The binder covered a largely helical surface of an SKP1 component dimerisation domain-containing protein from Oryza. The middle of this surface was hydrophobic, built from valine, methionine, isoleucine and alanine side chains, and charged residues lay along its edge.

The target sequence, which may represent one domain of the protein, was: MAAAAEVPMVKLRGGDGVEFSVQARRLAELAPGFRWDLRAIESGDIYDIVQDYRMAVKRFKNATGVMLALRVQIVQAIFAARVQDLHTLGHLTRAAIGLDMKDLIDDCYKRMLEDHQMGPQEVQQFLQNVPGHL

The starting design, a 76-residue minibinder, was: SELPREGREILAFLRSRPRQRELVRAVRRTLDEVEAEVAAGVTPSPSFLIALAAATEASGDRGLQRRIKEVRDALA

Here is the predicted structure of the unmutated complex.
Amino acid sequence: MAAAAEVPMVKLRGGDGVEFSVQARRLAELAPGFRWDLRAIESGDIYDIVQDYRMAVKRFKNATGVMLALRVQIVQAIFAARVQDLHTLGHLTRAAIGLDMKDLIDDCYKRMLEDHQMGPQEVQQFLQNVPGHL
Amino acid sequence: SELPREGREILAFLRSRPRQRELVRAVRRTLDEVEAEVAAGVTPSPSFLIALAAATEASGDRGLQRRIKEVRDALA
């Protein structure tokens, strides 16, 4: 017997053509009507970031005061840990656009402007030309 | 372990005395939810747990600090 219950997994394939495994329960916890457009998700790494972001926003929906400050801190920690270069940020932005995640799009654009000193036209051109999987 | 500049400023805000009791409640509520999720077989993200641990430290509540450590150890 596995002392820890075997966690059911689902295999998905990202835009890079590589399979990755996710917990079935985590996938099922997405809000009804949310649609995973796997063409928008380049890799398992991007899926993990999107999922982390969604869970943080869901957990702190309609937060104000200290709860909002905590939500903002958690989102910042996700970016600091998982989104450390422009390539990752580009693929995350594409995923956010394809999934119509408006808050994530705004957070990603803010990072491009502030952390990478990109103007709006540079951002648009960059997103059109983000390389495939690296 | 180092948070971005905005994260450090938010953490300093959370450490202010007028917000300590509210922060403890927020962290406790969040930990209750996380512990229930772990018991149900859902693995929280490492990035989320790092941020929650930092907020728990800012709260000054040693019981909550012990609880978050236990969650992280169980997932290691």

All structures and binding effects described here were predicted by computation, and none was measured in an experiment.

In the starting model, the binder's first helix lay against target A69 and V72. Its second helix covered target V66 and M67 and formed salt bridges to target R59, while its third helix and the preceding loop met target D52, I74 and I78. A script chose the mutations, all of them in the binder. Each variant was compared with the parent sequence, meaning the best design up to that point.

The first variant combined E6K with A51E and ranked worse. In the parent, E6 on the first helix had only grazed target Q76 and K110, whereas A51 on the third helix had rested against target I74. The variant could not be placed reliably on the target. A charged glutamate beside isoleucine was a plausible problem, since burying a charge means stripping away its water, but the effects of the two mutations could not be separated.

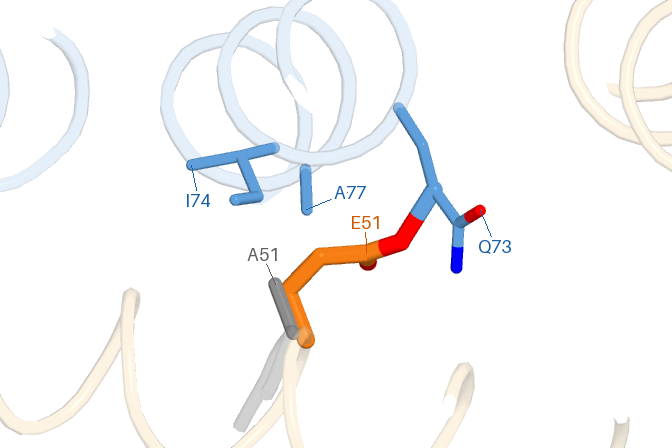
A51E near target Q73, I74 and A77, with the old side chain in gray, the new one in orange and target residues in blue. In every panel, a dashed line is a polar contact in that particular model; the text counts only contacts that most of the models share.

With V42N, predicted binding was improved. The loop valine had brushed target R25, R26 and E29, and asparagine still made only faint contact with the arginines. The binder shifted, however: its E6 settled against target A77, F13 reached target Q73, and E37 formed a salt bridge with target R26, while L14 left target A69. A polar amide may have suited this charged edge better than valine, although the gain could also have come from the new pose. This variant became the parent sequence.

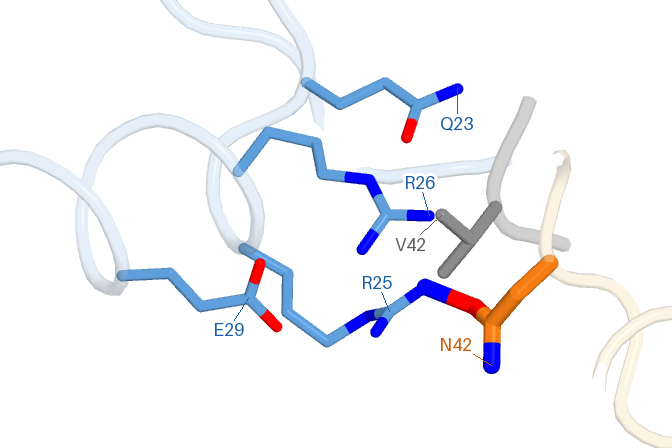
V42N beside target Q23, R25, R26 and E29.

F13Y left predicted binding essentially unchanged. Phenylalanine on the first helix had lain against target A69 and Q73, and tyrosine kept only the Q73 contact. The position seemed to accept either aromatic ring, with no evident benefit from the added hydroxyl, so the parent kept F13.

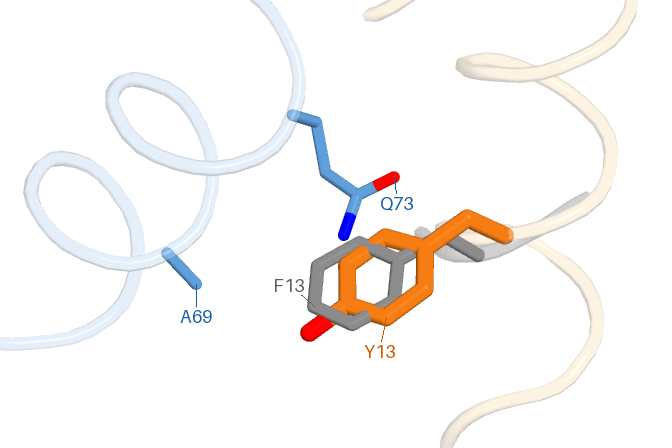
F13Y next to target A69 and Q73.

E37P ranked far worse. The glutamate, on the second helix, had formed salt bridges with target R26 and R59, and with proline there was no dependable model of the complex. Proline removes the negative charge and also lacks the backbone NH that a helix uses for hydrogen bonding. Either loss could have mattered.

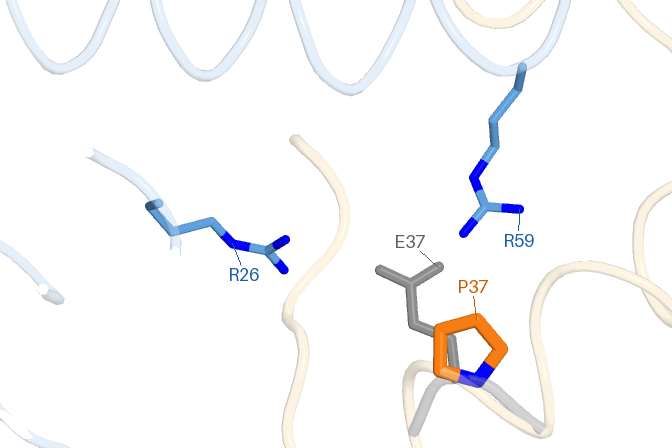
E37P overlaid on the parent's pose, with target R26 and R59.

P46K was expected to reduce affinity. Proline at the start of the third helix had only skimmed target D52, and lysine found no lasting partner despite that nearby acid. As the pose moved, binder L11 gained contact with target Q73 and binder R19 with target V66, but the contacts that E6, F13 and E37 had acquired with V42N disappeared. Proline often suits the first turn of a helix, so its value here may have lain in shaping the binder.

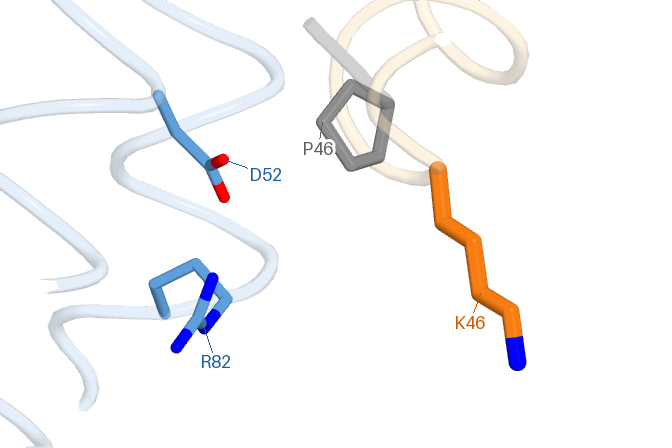
P46K with target D52 and R82.

The pair E22K and A55T greatly reduced predicted binding. E22, on the second helix, had leaned against target V66 and hydrogen-bonded to its backbone, while the binder's A55 on the third helix had no consistent target contact. No reliable pose emerged. Lysine cannot accept a hydrogen bond as glutamate does, which offered one explanation, but the branched threonine might also have disturbed its own helix.

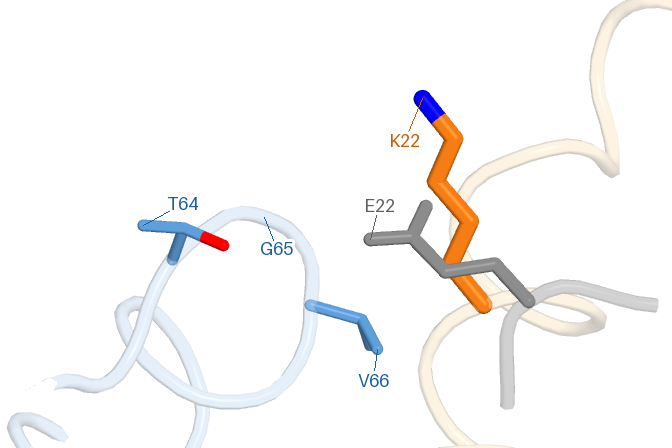
E22K overlaid on the parent's pose, near target T64, G65 and V66.

The S47R variant ranked far worse. This serine, early in the third helix, had hydrogen-bonded to target D52 through both its backbone and its side chain, and had nestled against target I78. The arginine variant had no well-defined binding mode. Although arginine can pair with aspartate, it was probably too large for a site where the binder's backbone came so close to the target.

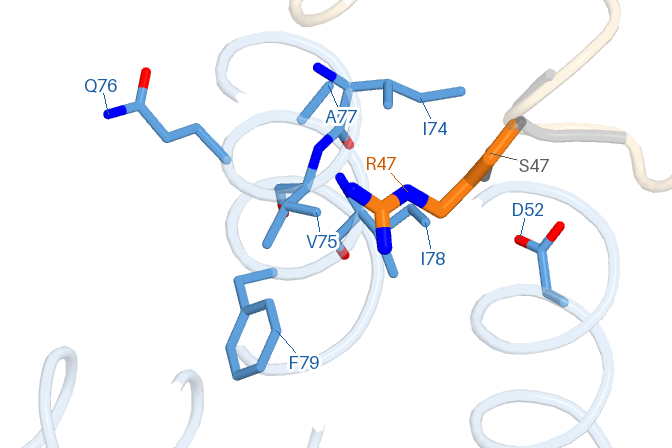
S47R overlaid on the parent's pose, with target D52 and the stretch from I74 to F79.

For E33H, predicted binding fell sharply. E33 had reached from the second helix to form a salt bridge with target R59, and after the mutation the binder's placement became uncertain. Histidine is shorter and mostly neutral at physiological pH, so it was probably a poor substitute for a carboxylate facing arginine.

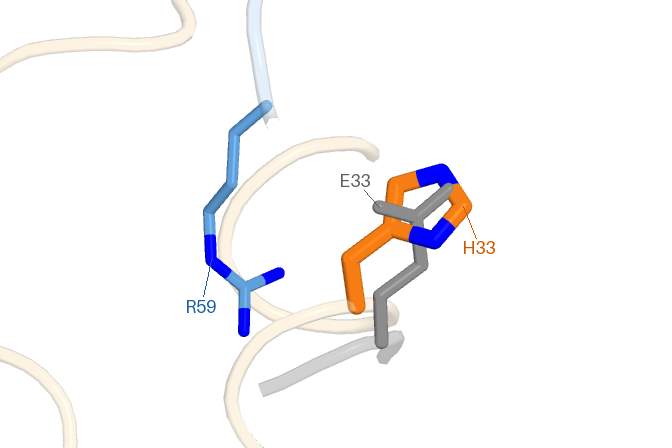
E33H overlaid on the parent's pose, facing target R59.

A51H was expected to reduce affinity substantially. Alanine's methyl group had sat against target I74, whereas the histidine variant yielded no trustworthy complex. Unlike A51E, this mutation was made alone, so the loss could be assigned to position 51. Both replacements were larger and more polar than alanine, suggesting a tight, nonpolar fit between the helices.

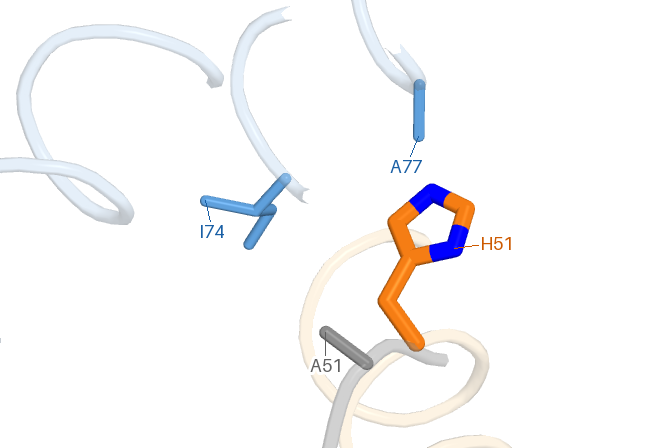
A51H overlaid on the parent's pose, beside target I74 and A77.

Made together, I10M and E22L ranked worse. I10 on the first helix had lightly touched target L70, Q73, I74 and A77, while E22 had made its hydrogen bond and side-chain contact with target V66. The variant's pose was too uncertain to interpret. Leucine might seem a natural neighbor for valine, but like the earlier lysine it could not accept a hydrogen bond. The flexible methionine may also have contributed.

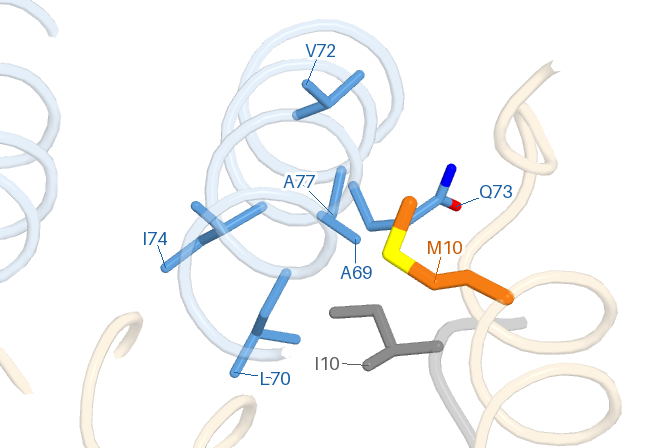
I10M overlaid on the parent's pose, among target A69, L70, V72, Q73, I74 and A77.

Predicted binding was much reduced by E6F with E33D. In the parent, E6 had rested on target A77 and E33 had paired with target R59; the variant gave no credible arrangement. Aspartate keeps the charge but is one methylene shorter, so it may have failed to reach the arginine. Alternatively, the bulky phenylalanine may have crowded the target helix, and this variant could not distinguish the two.

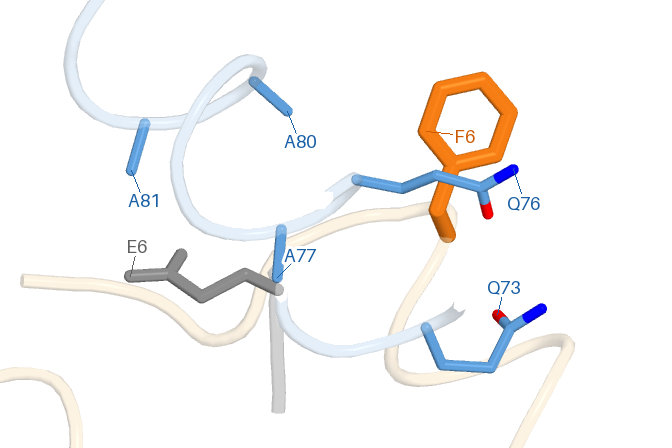
E6F overlaid on the parent's pose, near target Q73, Q76, A77, A80 and A81.

The variant carrying E9R and R19D ranked far better. Neither original residue had held a steady contact in the parent. Now R9 on the first helix hydrogen-bonded to target Q76, and D19, in the loop after that helix, lay against target V66. Arginine's length and hydrogen-bond donors plausibly suited the glutamine, while the short aspartate may have let the loop sit closer. Neither mutation was tested alone, so the credit belonged to the pair, and both entered the parent sequence.

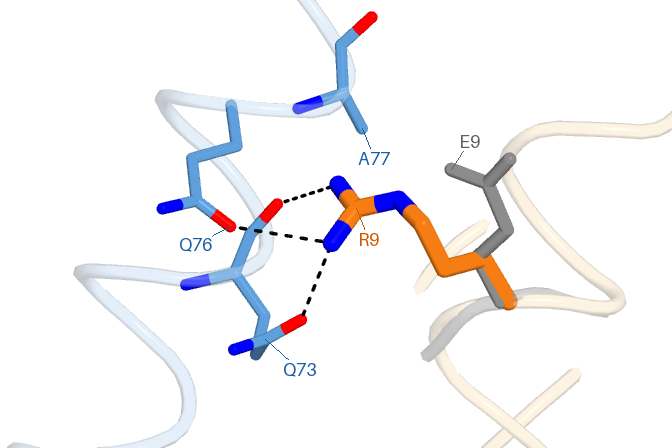
E9R with target Q73, Q76 and A77.

F48L caused a large drop in predicted binding. Phenylalanine on the third helix had fitted among target A56, R59, F60 and I74, but leucine retained only A56 and I74. Elsewhere, binder L14 lost target L70 and binder R17 lost target V66. New contacts, binder E33 lying along target R59 and binder E37 pairing with target K58, did not compensate. Hydrophobicity alone was apparently insufficient, and the broad ring was probably needed to reach the arginine and phenylalanine.

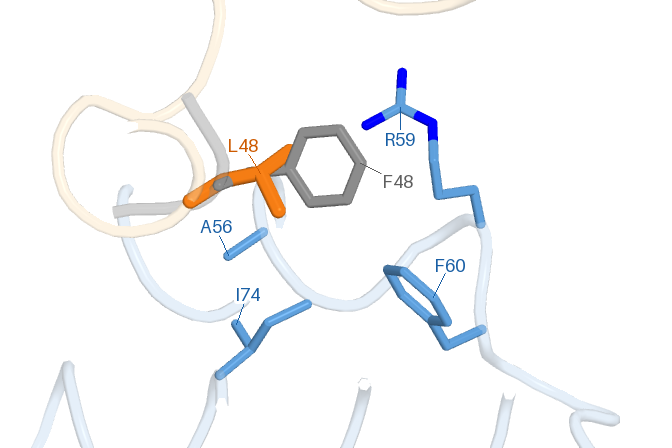
F48L among target A56, R59, F60 and I74.

L14E ranked far worse. Leucine on the first helix had contacted target L70. In a shifted pose, glutamate instead lay against target V72 and K110, forming a salt bridge with the lysine but approaching the like-charged target E114. Binder E6 moved from target A77 to target D106 and came near target D103, another acid, while binder F13 and R17 lost target Q73 and V66, respectively. The new charge seemed to displace the helix from its hydrophobic seat, at a cost that the salt bridge did not repay.

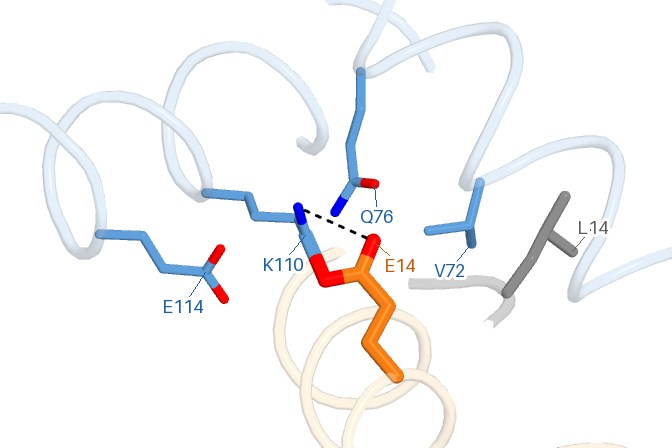
L14E with the old binder overlaid on the new pose, showing target V72, Q76, K110 and E114.

E22P was expected to reduce affinity greatly. Glutamate had sat firmly against target V66, which proline scarcely reached. Binder R17 and D19 also lost V66, and binder L14 lost target L70. Proline may have distorted the early part of the second helix and loosened the whole region. As with lysine and leucine, it also offered no side-chain hydrogen-bond acceptor.

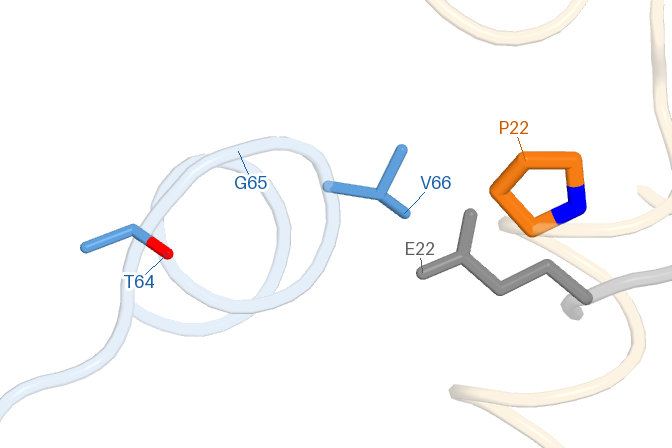
E22P near target T64, G65 and V66.

With P46T, predicted binding was much reduced. The proline had made only glancing contact with target D52, yet the threonine variant could not be positioned with confidence. That faint contact did not explain so large an effect. Together with P46K, the result suggested that proline held the start of the third helix in shape, between binder S45 and S47, which both bonded to target D52.

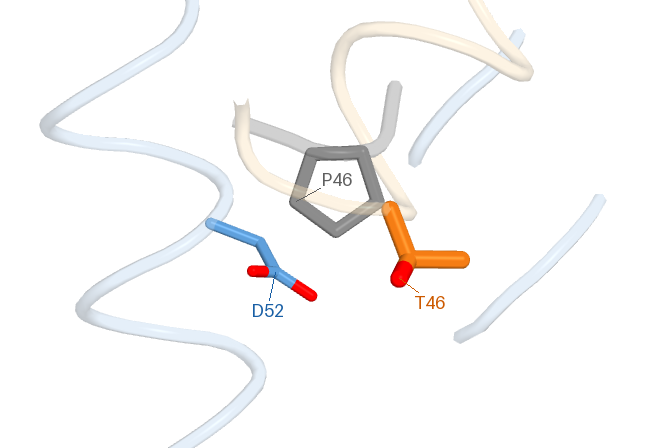
P46T beside target D52.

Combining R9E with E37W gave a variant that ranked far worse. R9 had hydrogen-bonded to target Q76 and E37 had formed a salt bridge with target R59; without them, no convincing pose was found. Tryptophan, like proline before it, removed the acid from position 37. Because position 9 reverted at the same time, the result did not establish how much either residue contributed.

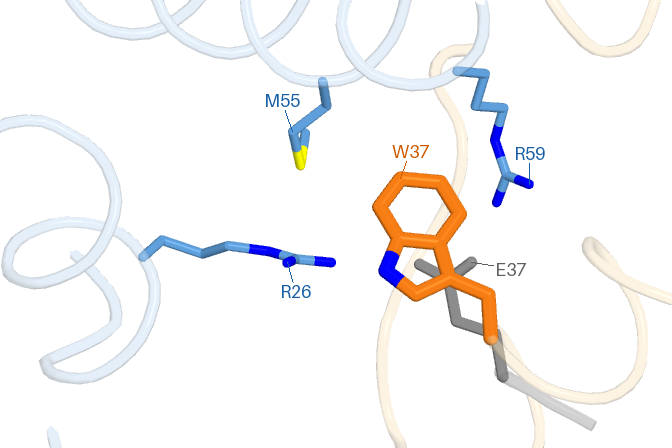
E37W overlaid on the parent's pose, with target R26, M55 and R59.

I68M improved predicted binding. This position on the fourth helix had no stable target contact as either isoleucine or methionine, and binder R17 and D19 actually lost their contacts with target V66. The contacts therefore did not explain the gain. Methionine may have altered packing within the binder, though that remained a conjecture. The mutation was kept.

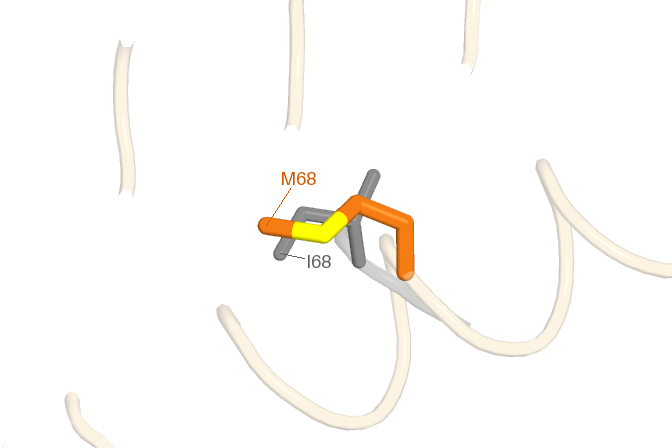
I68M, with no target residue close enough to be drawn.

The best design overall carried E9R, R19D, V42N and I68M. It ranked far better than the starting design, and its interface was predicted with confidence. In this model, binder N42 hydrogen-bonded to target R25, the backbone of binder T43 bonded to target R26, and binder R9 bonded to both Q73 and Q76 of the target.

Its sequence was: SELPREGRRILAFLRSRPDQRELVRAVRRTLDEVEAEVAAGNTPSPSFLIALAAATEASGDRGLQRRMKEVRDALA

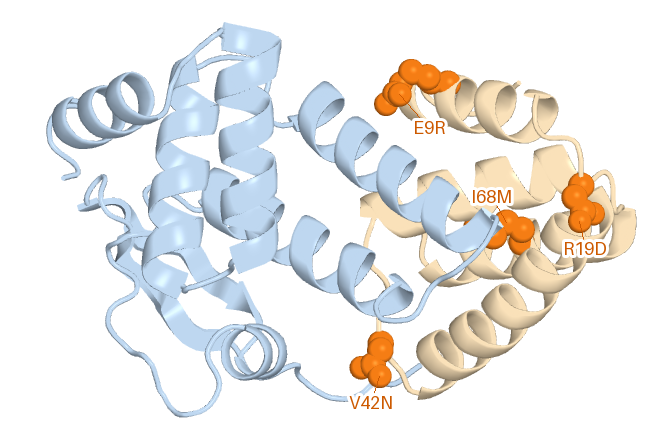
The final complex, with the target in pale blue, the binder in pale orange and the side chains that differ from the start as orange spheres.

For this target, the predictions favored a closely fitted center: a large aromatic at binder position 48 against target A56, R59, F60 and I74, a small alanine at 51 over target I74, and a small hydrogen-bonding serine at 47 facing target D52. Proline at 46 seemed to support this region, and serine at 45, which was never mutated, also bonded to target D52. On the second helix, glutamates were favored at 33 and 37, facing target R59, and at 22, beside target V66. The first helix did best with leucine at 14 and accepted either phenylalanine or tyrosine at 13. Arginine at 9 together with aspartate at 19, asparagine at 42 and, away from the interface, methionine at 68 completed the preferred set.

The predictions argued against bulk at 47 and 51, shrinking the side chain at 48, placing an acid at 14, replacing the proline at 46, introducing proline into the second helix, and removing the acids that faced target R59.